A tyrosine on a helix of the target, beside an exposed strand, is the landmark of this site. The target is a bacterial protein containing an Activator of Hsp90 ATPase homologue 1/2-like C-terminal domain, and the design is a 76-residue minibinder. All structures and outcomes here are computed, and none has been checked by experiment.

Target sequence: MLTATAPEVFAAMSDPIRVAKWWGPAGFTNTIHQFDFRSGGKWLLTMQGPDGKNYPNESRFTRVIANQVFEIEHLNGHHFLLTIELVPKDGGTEVKWRQTFDTAEHYDRIAQFVALANEQNLERLAAEVQHGKNAAHPAIEGSAQEPAPLAAPHVTPWASQAGQP

Starting binder: MSLEEMQERLRELFRKIRRIAEEEGLPVKGTIEPSTERIARARLDLDSERARPLIEEAEELFERIMERLQGRSSSQ

Here is the predicted structure of the unmutated complex.
């Protein structure tokens, strides 16, 4: 649960400049080419992993509901649906993060790596939300601990290409 | 049980679950739910009574694996 309101959390998800700061697991950076933030809109970006490689992403926003829902469908390579729902609670906002994908022969191994990647991504969202909320204080880079990049970045759902190096 | 033994058992469970899904002609989808407050959960969405006990075992084992992996990744 984040100590921020649902509008404060959603503001970090609706601004492409902010999204570029938190999208992906640790060590990933983003260049956003298109961010049509509405249901049915295109989201095109290039992610760069800690391996120095570029991973083009073709996604579509399937559902965008202000202060409530951020949902995308990842269309190239490893297909998945990511749903982020914001539920107001006493003291903050519960972020319900669900990534759904077709199972593959190696799901047992891929799922473990994807789970670690999603936890890192959720932590990066939380840190970006907190940074925006504390705008009256100087930004202190590195004040939140960030875990080391994962050993196999090519298996992350945002960077994965089916059958690709 | 060691991490490797848990991972090997998980592979076996997923193979059995997928075989049942193929025999029944049902789709299988995986869902990952991270959390800042608890270990990430994985779910398998398969509408099969035959597979249900295997899915429950796999989901429980996945959480145990994630407890080991997260504990190990924090060792810096």

The tyrosine is the target's Y107. The binder's first strand pairs with the target's strand at Q99 and F101, while its two helices meet the helical stretch running from Y107 to L122. Residues numbered above 76 always belong to the target, and lower numbers are the binder's unless stated otherwise. Each trial makes an edit to the baseline, the best design so far.

## Trial 1: F14->E

F14, on the binder's first helix, rests against the target's Y107 and D108. After F14->E, the binder is predicted to hold the target far more loosely than the baseline does. The variant has no reliable modelled placement, so its contacts are unknown. Removing a large nonpolar ring and putting a negative charge beside D108 probably both hurt. F14 stays.

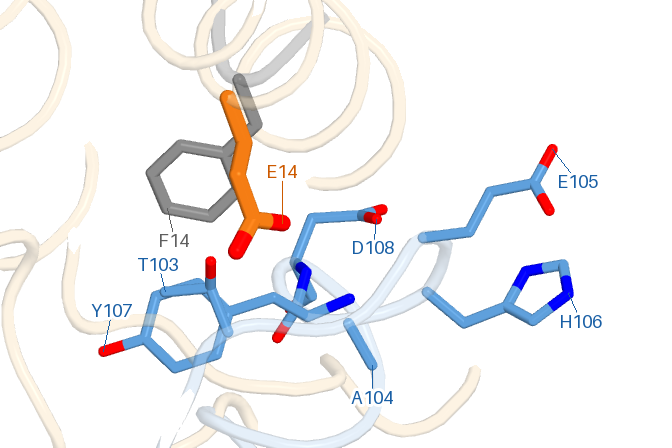
F14->E laid onto the earlier design's pose near target residues T103 to D108, with the old side chain gray, the new one orange and the target's residues blue. Dashes in these pictures mark polar contacts in a single prediction; the text goes by what most predictions agree on, which may be fewer bonds.

## Trial 2: F14->L

F14->L puts a smaller nonpolar side chain where the ring meets Y107 and D108. Predicted binding is weaker. Leucine reaches both target residues, but R18 loses its hydrogen bond to the T103 backbone, V28 leaves T103 and P34 leaves L122. Nonpolar character alone seems insufficient, and the ring's size or flat shape may help seat the binder. F14 is retained.

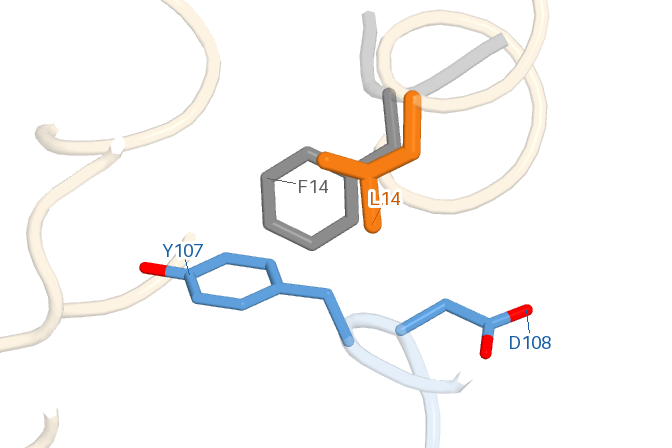
F14->L beside the target's Y107 and D108.

## Trial 3: Q7->L

Q7, also on the first helix, forms a hydrogen bond with the target's Q112. The predicted consequence of Q7->L for complex formation is a loss. Leucine touches Q112 but cannot hydrogen-bond to it, which is the likely cost. T31 gains a backbone hydrogen bond to Y107, while the R18 bond to the T103 backbone, the V28 contact with T103 and the I65 contact with Q112 disappear. The baseline keeps Q7.

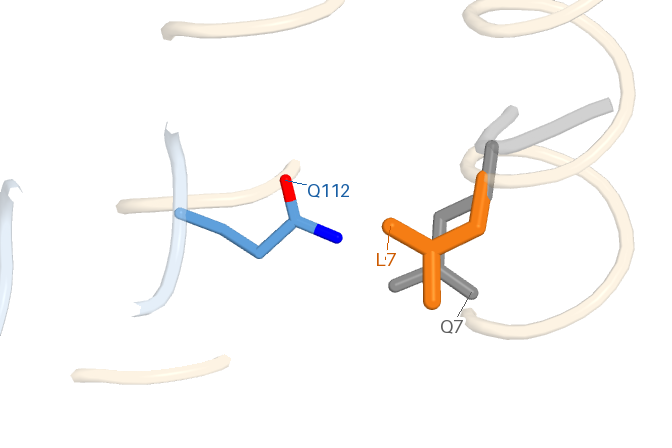
Q7->L beside the target's Q112.

## Trial 4: G30->M

G30, in the binder's first strand, pairs with the target's F101 backbone and has no side chain to offer. After G30->M, the binder is expected to grip the target more tightly than the baseline does. Methionine preserves the pairing and reaches Y107 and A111, apparently filling nonpolar space that glycine leaves empty. The gain comes despite losing the R18 bond to the T103 backbone and the P34 contact with L122. M30 joins the baseline.

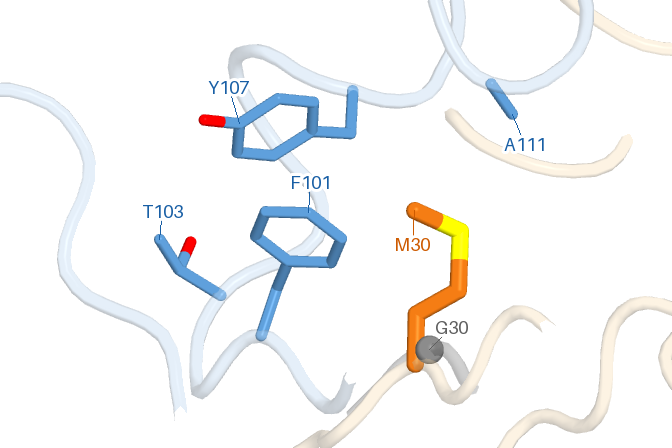
G30->M among the target's F101, T103, Y107 and A111.

## Trial 5: Q70->R

Q70, on the binder's second helix, hydrogen-bonds to the target's E119. Computed binding after Q70->R is stronger. Arginine forms a salt bridge with E119, A40 gains contact with the same glutamate, and I32 moves off V114. A better-placed polar contact with E119 may be responsible, though this comparison cannot show whether the charge itself matters. R70 is carried forward.

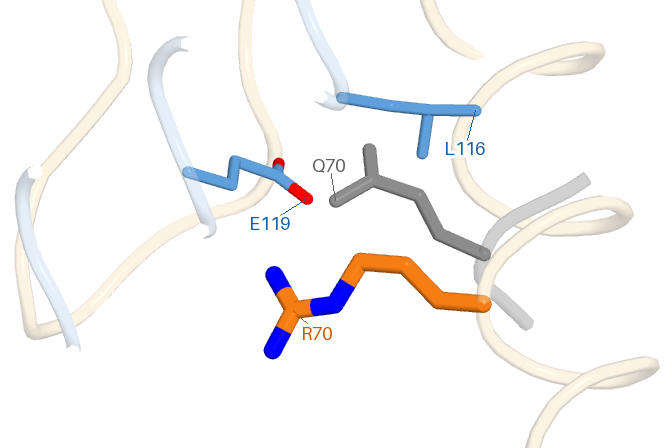
Q70->R near the target's L116 and E119.

## Trial 6: L69->K

In the current baseline, L69 on the second helix lies against the target's Q112 and L116. L69->K makes essentially no difference to predicted complex formation. Lysine gives up L116 and hydrogen-bonds to Q112, so a polar contact may be compensating for a nonpolar one. Other contacts shift too, including the loss of a salt bridge between R18 and D108. L69 remains.

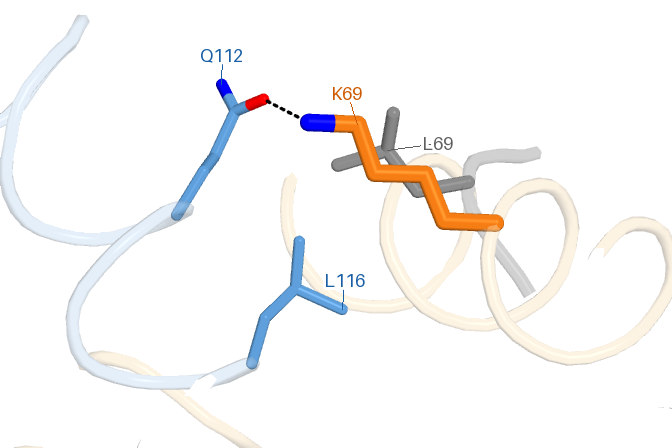
L69->K beside the target's Q112 and L116.

## Trial 7: R38->E

R38, in the binder's second strand, forms a salt bridge with the target's E94. After R38->E, the modelled hold on the target is about as tight as the baseline's. The glutamate finds no lasting partner, while P34 gains a backbone hydrogen bond with W97. Since even a charge reversal is tolerated, the salt bridge probably contributes little, or shifts elsewhere offset it. The edit is not kept.

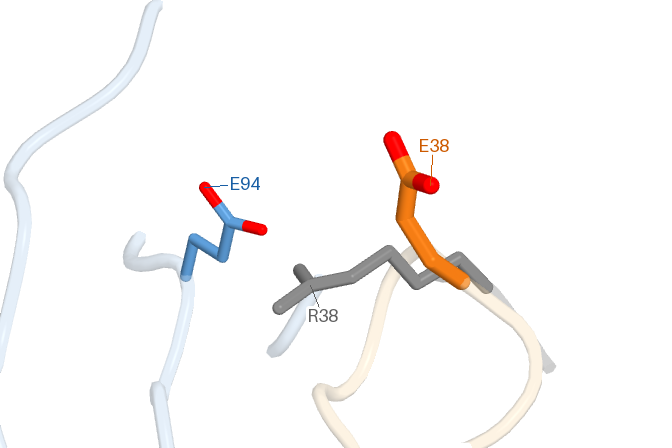
R38->E near the target's E94.

## Trial 8: R11->K

R11, on the first helix, touches the target's R109 in this baseline. Predicted binding after R11->K is about the same. Lysine only grazes D108, and K29 loses contact with D102. Arginine's particular shape appears unimportant here, but both side chains are positive, so the need for a charge is untested. R11 stays.

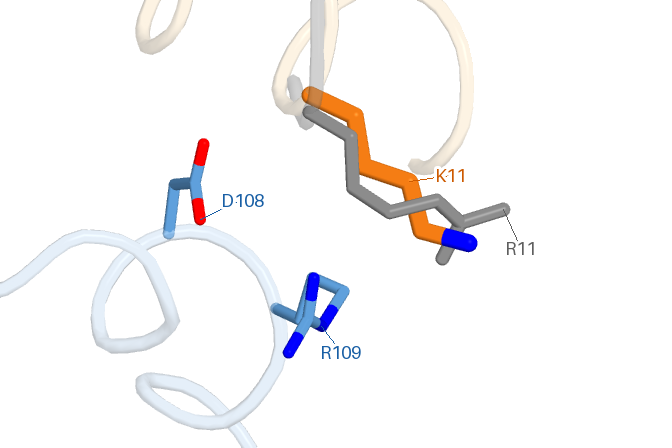
R11->K near the target's D108 and R109.

## Trial 9: I32->E

I32, in the first strand, pairs with the target's Q99 backbone and sets its side chain against A115. For complex formation, I32->E brings a predicted loss. Glutamate keeps the pairing, touches V114 and A115, and even hydrogen-bonds to the A115 backbone, while F62 loses Q112. The added contacts probably cannot repay the cost of taking a charged group out of water and into nonpolar surroundings. I32 is retained.

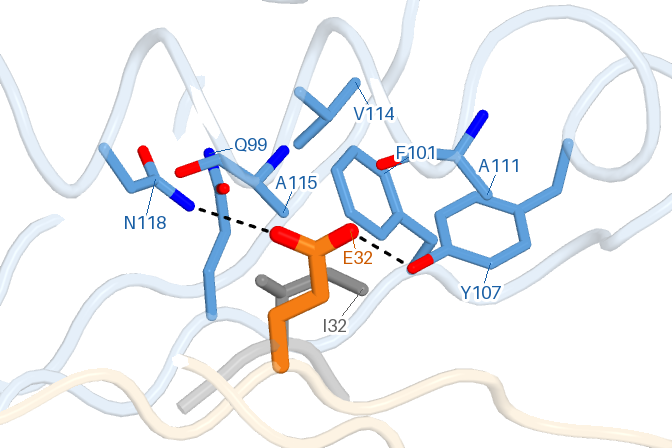
I32->E among the target's Q99, F101, Y107, A111, V114, A115 and N118.

## Trial 10: L69->F

L69->F offers a larger, aromatic side chain where leucine meets the target's Q112 and L116. The binder is predicted to hold on about as tightly as the baseline does. Phenylalanine touches the same partners, while I32 regains V114 and R18 leaves E105. There seems to be room for a ring but no pocket that rewards it. The baseline is unchanged.

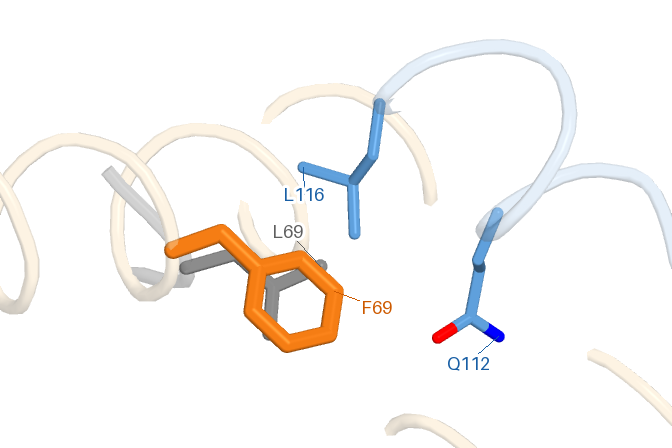
L69->F beside the target's Q112 and L116.

## Trial 11: R70->N

R70->N replaces the arginine that forms a salt bridge with the target's E119 by a short, neutral amide. Expected binding is about the same. Asparagine hydrogen-bonds to E119, so a positive charge does not appear necessary. Glutamine also makes such a bond, and the contacts do not explain why it fares worse than arginine when asparagine does not. R70 stays.

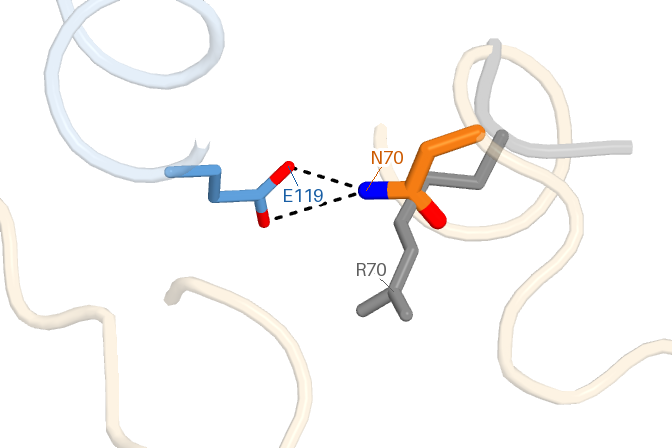
R70->N beside the target's E119.

## Trial 12: E37->L

E37, in the loop between the binder's strands, touches the target's M1 and hydrogen-bonds to its backbone. E37->L leaves predicted complex formation about where it was. Leucine loses that bond but contacts the target's M1 and E94. Nearby, P34 gains backbone pairing with W97, and T36 with the target's M1 and V95. These gains may balance the loss, but they give no net advantage, and E37 remains.

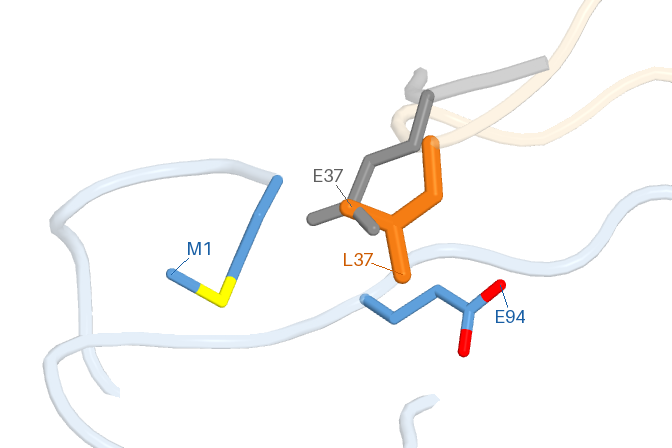
E37->L near the target's M1 and E94.

## Trial 13: L69->V

L69->V shortens the side chain that spans the target's Q112 and L116. The binder's computed grip is about as tight as the baseline's. Valine keeps L116 and no longer reaches Q112. With lysine, phenylalanine and valine all tolerated, this position probably carries little of the interface. L69 is kept.

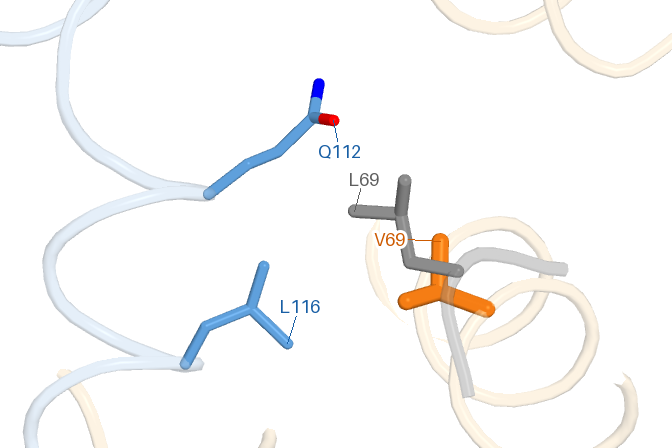
L69->V near the target's Q112 and L116.

## Trial 14: M30->L

In this baseline, M30 pairs with the target's F101 backbone and touches A104 and A111. Predicted binding after M30->L is about the same. Leucine keeps the pairing and leans on Y107 instead. The advantage over glycine therefore seems to come from nonpolar bulk more than from any specific partner. M30 stays.

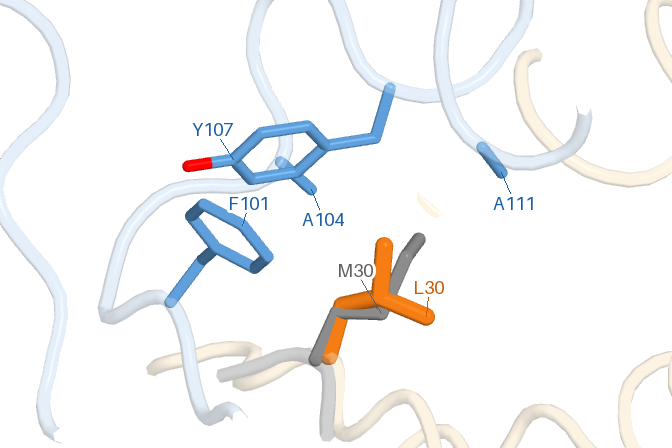
M30->L among the target's F101, A104, Y107 and A111.

## Trial 15: E37->N

E37->N removes the charge from the loop residue that touches the target's M1 and bonds to its backbone. The modelled effect on complex formation is essentially nil. Asparagine reproduces both interactions, and contacts along the binder's first helix rearrange. Together with the leucine result, this suggests that neither the charge nor that hydrogen bond is essential. The edit is set aside.

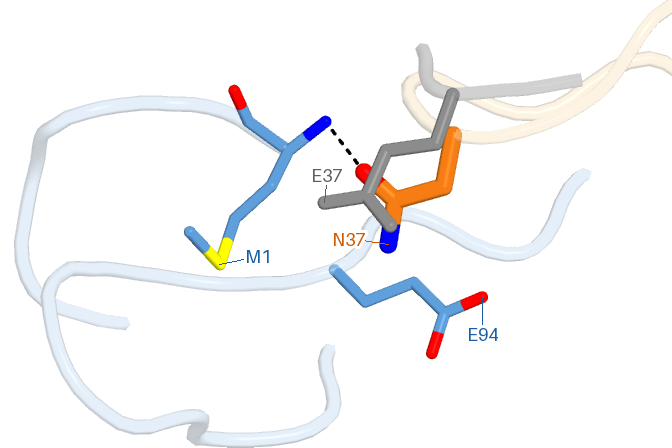
E37->N near the target's M1 and E94.

## Trial 16: Q7->E

Q7 both touches and hydrogen-bonds to the target's Q112 in this baseline. After Q7->E, the binder is predicted to hold the target more loosely. Glutamate has nearly the same shape and still touches Q112, but the hydrogen bond is gone, with no other contact changing. Neither glutamate nor leucine has a side-chain donor, which suggests that the amide's ability to donate is what matters. Q7 is retained.

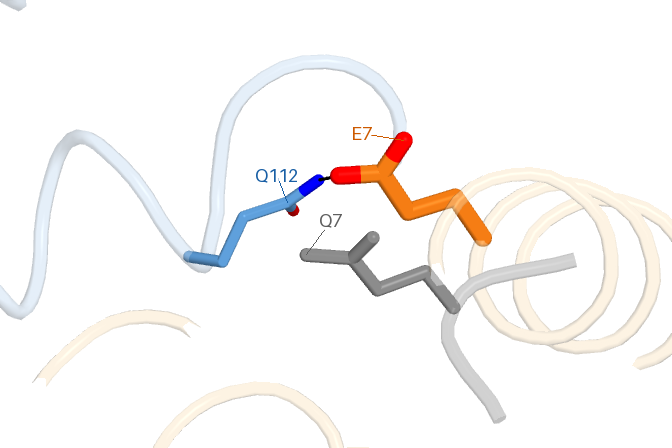
Q7->E beside the target's Q112.

## Trial 17: F62->Y

F62, on the second helix, sits against the target's A111, Q112 and A115. Computed binding after F62->Y is weaker. Tyrosine hydrogen-bonds to the A111 backbone and still touches A111 and Q112, but loses A115. The R18 salt bridge with D108 and the E37 bond to the target's M1 also go. The hydroxyl may push the ring out of a snug nonpolar fit, costing more than its bond returns. F62 stays.

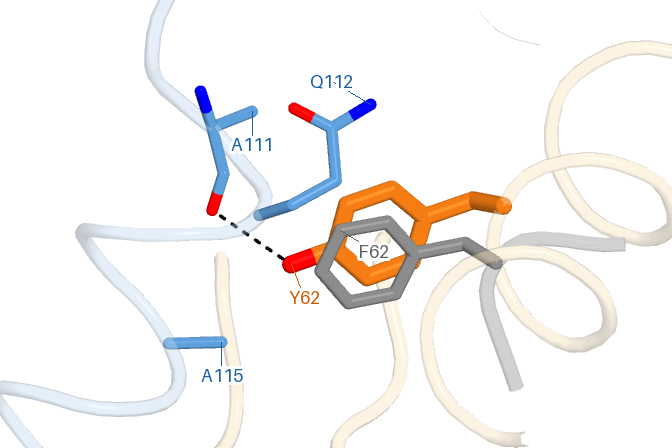
F62->Y against the target's A111, Q112 and A115.

## Trial 18: P34->V

P34, in the first strand, contacts the target's W97, N118, E119 and L122. The predicted consequence of P34->V for complex formation is a gain. Valine keeps those partners, adds A115 and pairs with the W97 backbone. M30 now also rests on F101, and I32 on A111 and V114, although A40 loses E119 and R18 loses E105.

Valine favors a strand conformation and has the backbone NH that proline lacks, so it plausibly seats the whole strand better. The W97 bond alone is unlikely to explain the gain, since proline pairs with W97 in trials 7 and 12 without a predicted benefit. V34 is carried forward.

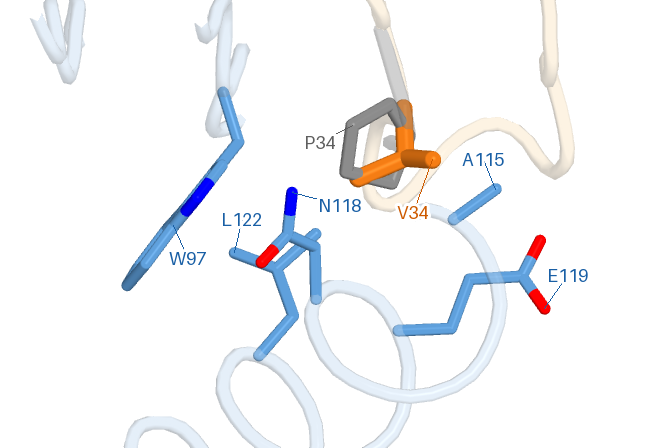
P34->V among the target's W97, A115, N118, E119 and L122.

## The resulting design

The best design combines G30->M, Q70->R and P34->V. It is predicted to bind far better than the start, and its interface is modelled with confidence.

Final binder: MSLEEMQERLRELFRKIRRIAEEEGLPVKMTIEVSTERIARARLDLDSERARPLIEEAEELFERIMERLRGRSSSQ

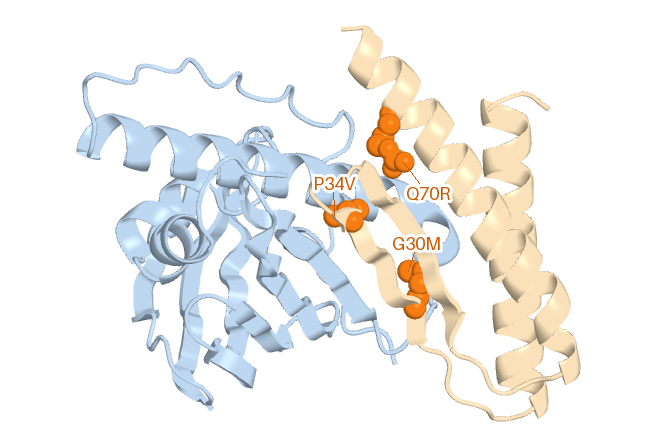
The whole final complex, with the target pale blue, the binder pale orange and the side chains that differ from the start as orange spheres.

## What this target wants

The predictions favor a binder strand that pairs with the target's F101, Q99 and W97 through positions 30, 32 and 34, and points nonpolar side chains at the neighbouring helix. Methionine or leucine suits position 30, near Y107 and A111. Isoleucine suits 32, against V114 and A115, and valine suits 34, between W97 and L122.

On the binder's helices, the predictions favor phenylalanine at 14, near D108, and at 62, over A111 and A115. They also favor glutamine at 7 to hydrogen-bond with Q112. At 70, arginine and asparagine serve about equally well as partners for E119. Positions 11, 37, 38 and 69 tolerate the replacements tried, without gaining from them.

The choices predicted to weaken binding are an acid at 14 or 32, a smaller leucine at 14, a hydroxyl on the ring at 62, and a side chain at 7 that cannot donate a hydrogen bond. Glycine at 30 and proline at 34 are also best avoided, as they appear to leave the strand's potential unused. A new hydrogen bond does not seem to make up for putting a polar group into the nonpolar centre of this interface.